Client: My target is a bacterial DUF2185 domain-containing protein: MEFPFYASPDTATIVCCHILECQAPILCVSHDEDDGMWQFLCGGTHETDEEKLVSLKWVFDLDNSVSTLKDMPCGYYAEEKTQDDDWIIRKR

The starting binder is an antibody Fv: VH: QVQLQQSGPRLVRPSQTLSLTCAISGDSISNSYYFWSWIRQSPSRGLEWLGRTNPKYPRLNEYAVSVKSRITVNPDTSRNQFTLQLNSVTPEDTALYYCARSEMISSPGIFDYWGQGTLVTVSS VL: QSALTQPASVSGSPGQSITISCTGTSSDVRYIDYVTWYQQHPDKAPKVLLYYVSKRPSGVSSRFSGSKSGNTASLTISGLQAEDQADYHCSSLDSNFNPVFGGGTKLTVL

How does it sit?

Consultant: All structures and binding changes here are computed, not measured. Numbering runs sequentially along each chain, without an antibody scheme.

Heavy-chain S32, Y33, K56 and Y57 gather around target D35, while heavy-chain R59 and E62 form salt bridges with target E51 and K52, respectively. Heavy-chain I105 pairs backbones with target A12. Heavy-chain F35 and L60 and light-chain F97 cover hydrophobic target L53.

Client: How does the first trial, light-chain Y34A, change affinity?

Consultant: It is predicted to stay about the same. The tyrosine rests against target D10 and hydrogen-bonds to it, while alanine makes no lasting contact, so that interaction seems dispensable here. The mutation is not kept.

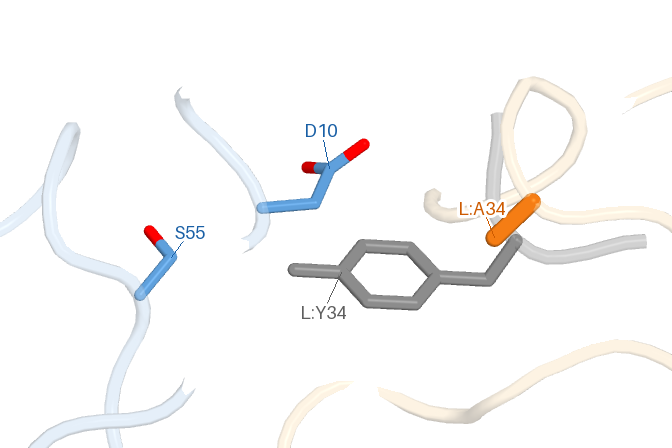
Light-chain Y34A is shown with target D10 and S55, with the old side chain gray, the new orange and target residues blue. Only one of the repeated predictions is pictured each time, with dashes for its possible hydrogen bonds; the text goes by what most predictions agree on, which may be fewer bonds.

Client: Should light-chain F97H bind worse than the starting design?

Consultant: Yes, far worse in the prediction. Phenylalanine covers target A12, L53, V54 and S55, and the variant cannot be placed reliably. Histidine may be too polar for this largely hydrophobic patch.

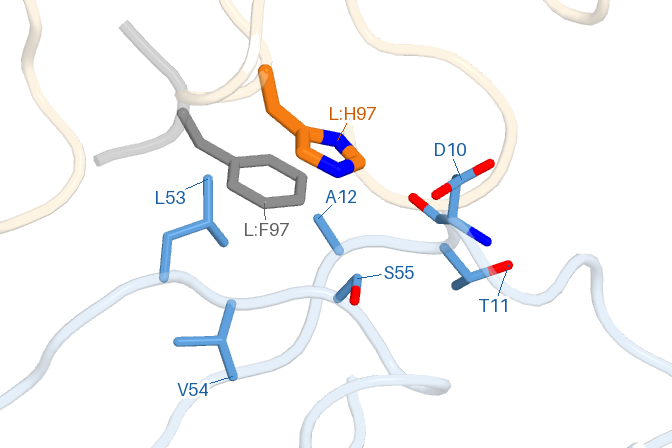
Light-chain F97H is shown with target A12, L53, V54 and S55.

Client: Will heavy-chain S32G with light-chain R30T engage the target more strongly?

Consultant: No, weaker binding is expected. The serine hydrogen-bonds to target D35, whereas the arginine has no stable contact. Losing the hydroxyl could matter, but the paired mutations and an uncertain pose leave the cause open.

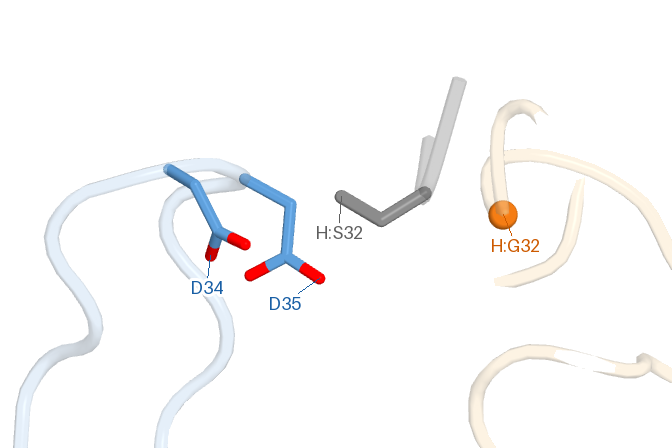
Heavy-chain S32G is shown with target D34 and D35.

Client: Identify the impact of light-chain F97L on binding strength.

Consultant: Computed strength is essentially unaffected, so phenylalanine stays. Leucine loses target S55 but still covers A12, L53 and V54, and light-chain N96 gains a hydrogen bond to target L53's backbone. Hydrophobicity seems to matter more here than a ring.

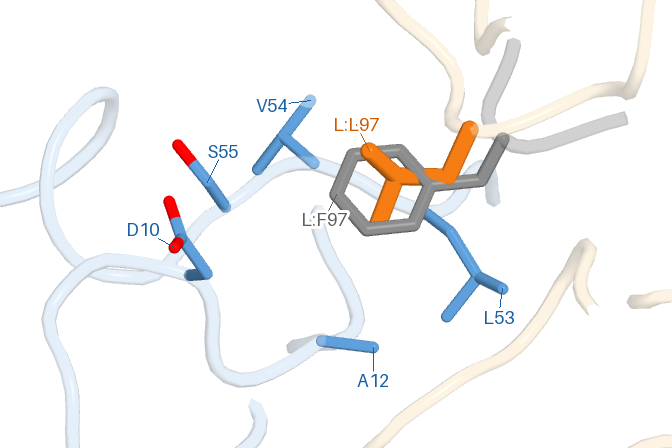
Light-chain F97L is shown with target A12, L53, V54 and S55.

Client: How do heavy-chain Y57N and R59K together change affinity?

Consultant: They are predicted to lower it sharply. The tyrosine lies against target I14 and M37 and hydrogen-bonds to D32 and D35, while the arginine pairs with target E51. The variant has no trustworthy pose, and either mutation could contribute.

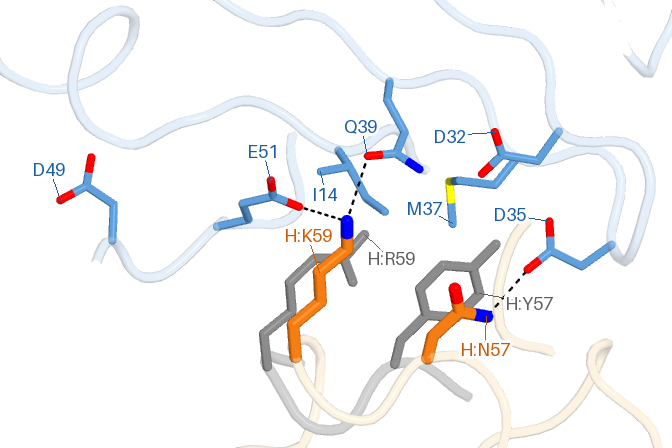
Heavy-chain Y57N and R59K are shown with target I14, D32, D35, M37 and E51.

Client: We are deciding what to keep, so should light-chain I32Y bind worse?

Consultant: No, it is predicted to bind better, and becomes the best design so far. Neither side chain touches the target steadily at this stage. Heavy-chain P108 gains contact with target A12, and heavy-chain I105 trades target G36 for D35, so the benefit may be indirect.

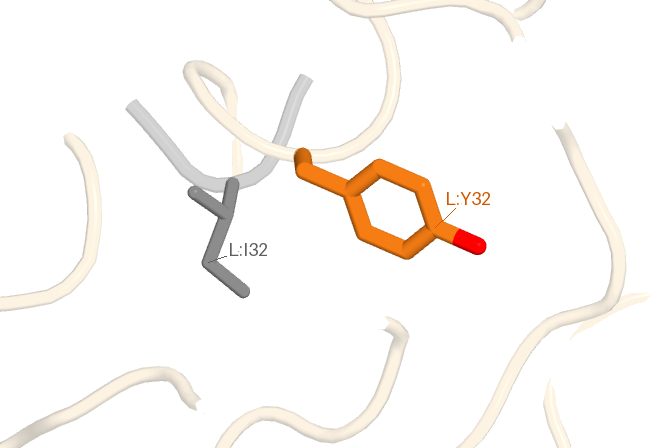
Light-chain I32Y is shown with no target residue near enough to draw.

Client: Will adding heavy-chain I105Y strengthen binding?

Consultant: No, modelled binding is much weaker. Isoleucine nestles against target D35 and M37. Tyrosine keeps the backbone bond to target A12 and reaches T11 and G36, but loses D35, while heavy-chain P108 leaves target A12. Its bulk may displace the loop.

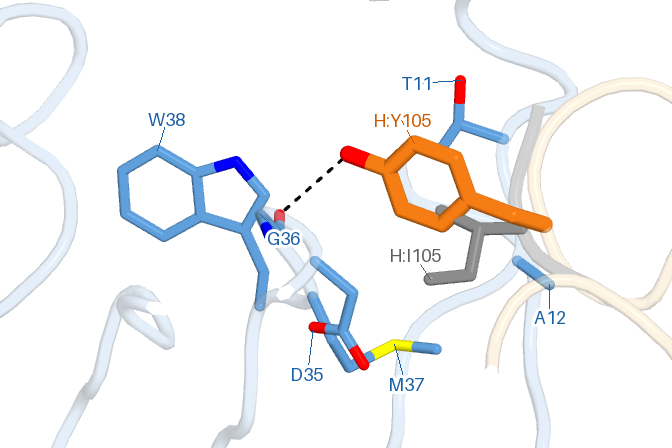
Heavy-chain I105Y is shown with target T11, A12, D35, G36 and M37.

Client: Tell me the impact of heavy-chain I105F.

Consultant: Predicted strength falls steeply. Phenylalanine retains isoleucine's contacts, yet heavy-chain P108 again leaves target A12, and light-chain Y34 loses its bond to target D10's backbone. This suggests the ring is troublesome even without a hydroxyl.

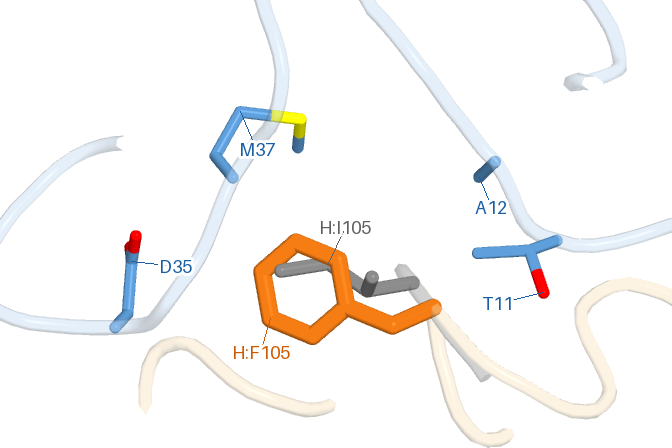
Heavy-chain I105F is shown with target T11, A12, D35 and M37.

Client: How do heavy-chain R52T and P108H change affinity?

Consultant: A large drop is expected. The arginine only grazes target L53, and the proline sits against target A12. Replacing rigid proline might disturb the loop, but the variant's placement is unreliable and neither mutation is isolated.

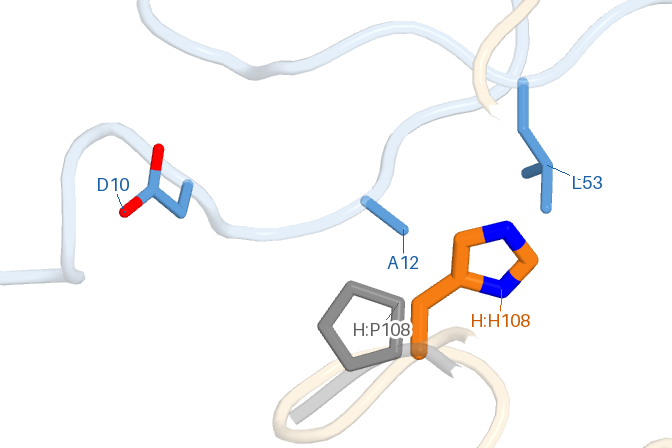
Heavy-chain P108H is shown with target D10, A12 and L53.

Client: Should heavy-chain Y57D with light-chain Y34T bind worse than the best design so far?

Consultant: Yes, far worse by prediction, with no dependable pose. The heavy-chain tyrosine bonds to target D32 and D35, the light-chain one to target D10. Aspartate plausibly repels its acidic neighbours, though this trial cannot separate the mutations.

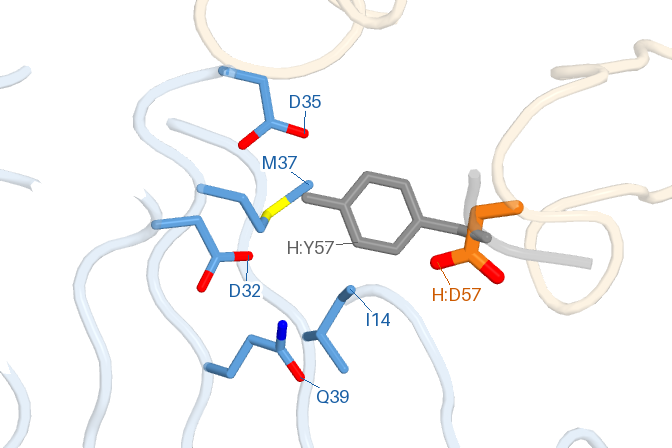
Heavy-chain Y57D is shown with target I14, D32, D35 and M37.

Client: Will light-chain Y52Q let the binder engage more strongly?

Consultant: Yes, stronger binding is predicted, and it joins light-chain I32Y in the best design so far. Tyrosine presses against target D10, whereas glutamine only brushes it. A slimmer polar residue may suit that charged neighbour, but no new contact explains the gain.

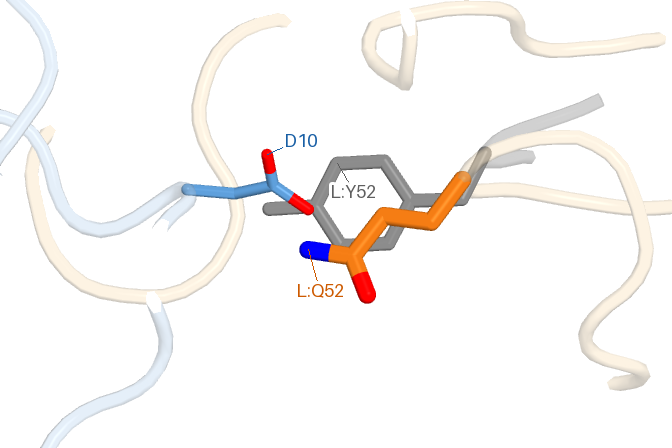
Light-chain Y52Q is shown with target D10.

Client: Identify the impact of heavy-chain Y33R with R59G.

Consultant: Computed strength increases, and both are carried forward. Where tyrosine hardly reached target D35, the new arginine lies against it and hydrogen-bonds to its backbone, bringing positive charge to an acidic loop. The old arginine, by now bonded to target E47's backbone and resting on D49 and E51, gives way to a glycine that merely skims that region. Heavy-chain P58 also settles against target T48. Neither mutation can take sole credit.

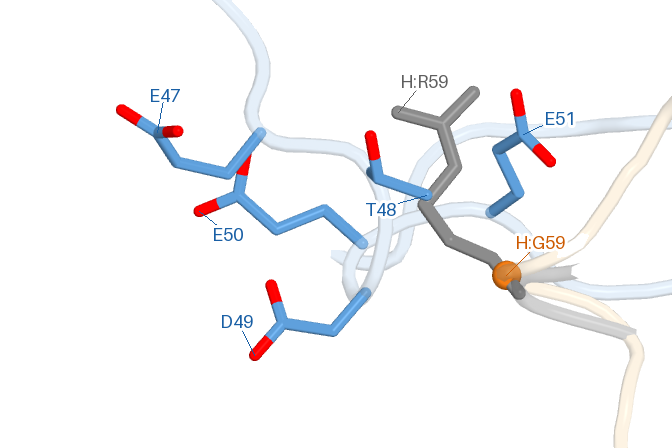
Heavy-chain R59G is shown with target E47, T48, D49 and E51.

Client: How does heavy-chain L60D with light-chain F97M change affinity?

Consultant: Predicted affinity falls greatly, and the pose becomes uncertain. The leucine contacts target I14, E51, K52 and L53, and the phenylalanine covers the adjoining patch. Burying aspartate there is probably costly, although methionine may contribute too.

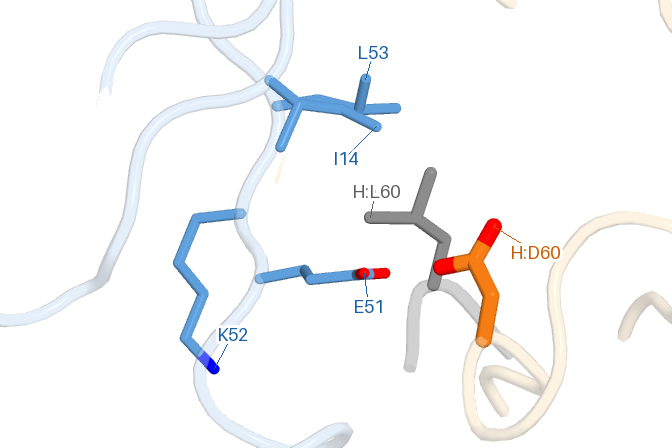
Heavy-chain L60D is overlaid on the earlier design's pose, with target I14, E51, K52 and L53.

Client: Should heavy-chain Y57N alone bind worse?

Consultant: Yes, it is expected to bind worse. Asparagine scarcely reaches target I14 and E51, losing tyrosine's hydrogen bonds to target D32 and D35 and its contact with M37. It appears too short to serve both the hydrophobic surface and the acids.

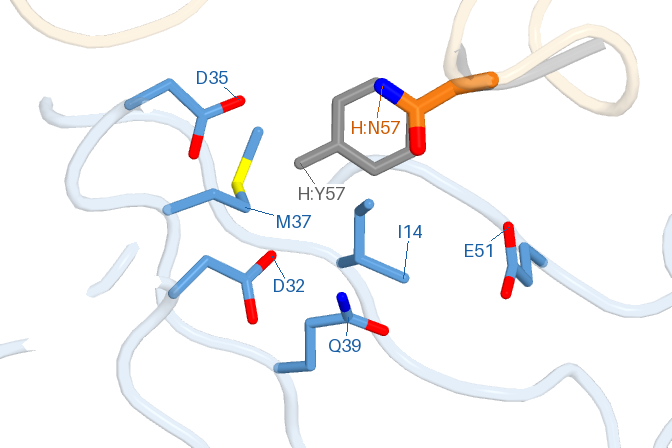
Heavy-chain Y57N is shown with target I14, D32, D35, M37 and E51.

Client: Will heavy-chain P58S give a stronger hold?

Consultant: No, modelled binding is about as strong, so proline stays. It leans on target T48, which serine touches only lightly, suggesting that this contact adds little.

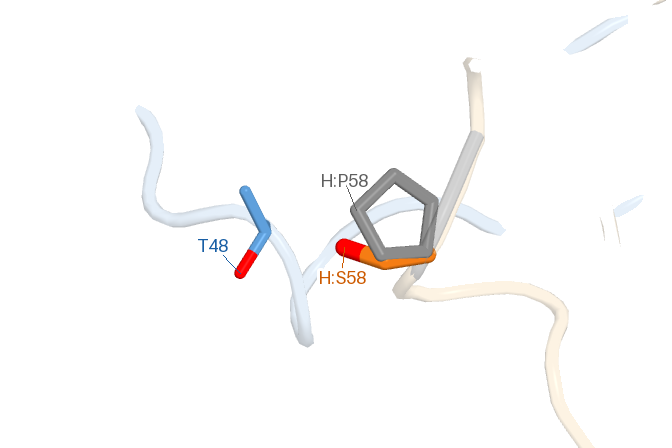
Heavy-chain P58S is shown with target T48.

Client: Describe the impact of heavy-chain P108L.

Consultant: Predicted strength decreases sharply. Leucine keeps proline's contact with target A12 and adds L53, but heavy-chain I105 loses target D35 and light-chain Y34 loses its bond to target D10. Compact, rigid proline may hold the loop in a better shape.

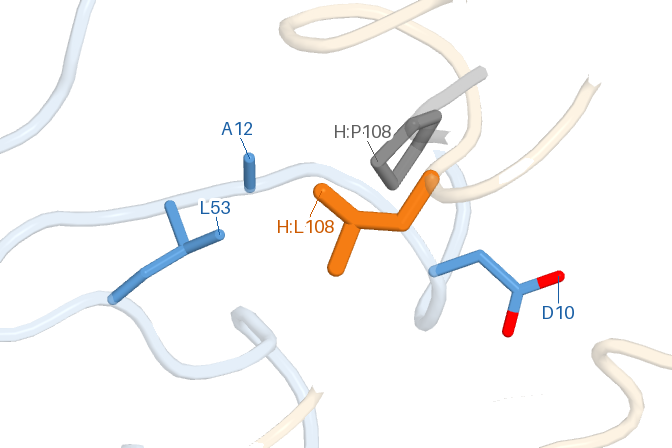
Heavy-chain P108L is shown with target D10, A12 and L53.

Client: How does heavy-chain I105W change affinity?

Consultant: It is predicted to lower it greatly. Tryptophan keeps the backbone bond to target A12 and the contact with M37, but loses D35. As with tyrosine and phenylalanine, an aromatic ring seems a poor fit.

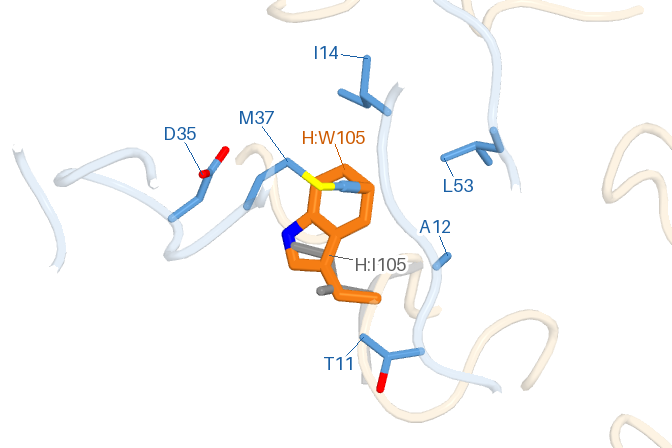
Heavy-chain I105W is shown with target A12, D35 and M37.

Client: Which design is best overall?

Consultant: The one combining light-chain I32Y and Y52Q with heavy-chain Y33R and R59G: VH: QVQLQQSGPRLVRPSQTLSLTCAISGDSISNSRYFWSWIRQSPSRGLEWLGRTNPKYPGLNEYAVSVKSRITVNPDTSRNQFTLQLNSVTPEDTALYYCARSEMISSPGIFDYWGQGTLVTVSS VL: QSALTQPASVSGSPGQSITISCTGTSSDVRYYDYVTWYQQHPDKAPKVLLYQVSKRPSGVSSRFSGSKSGNTASLTISGLQAEDQADYHCSSLDSNFNPVFGGGTKLTVL

It is predicted to bind far better than the start, with a confidently modelled interface. Light-chain Y32 now touches target S55, while light-chain D33 sits near target D10, a possible source of repulsion.

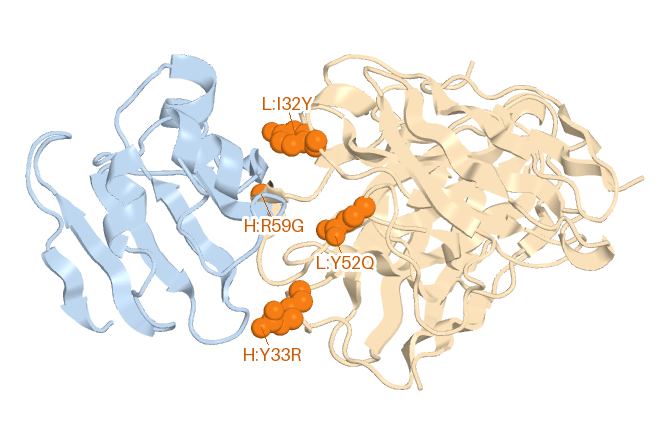
The final complex is shown with the target pale blue, the binder pale orange and side chains differing from the start as orange spheres.

Client: What does this target want from a binder?

Consultant: The predictions favor hydrogen-bond donors and positive charge around target D32, D34 and D35, supplied by heavy-chain S32, R33, K56 and Y57, with the clearest evidence for the tyrosine. They favor hydrophobic cover around target L53, from heavy-chain F35 and L60 and phenylalanine or leucine at light-chain 97. Near target A12 they prefer heavy-chain I105 and P108, and at the edge, light-chain Y32 and Q52.

They disfavor aromatics at heavy-chain 105, leucine at heavy-chain 108, asparagine at heavy-chain 57 and histidine at light-chain 97. Aspartate at heavy-chain 57 or 60 also looks best avoided, though that rests on paired mutations.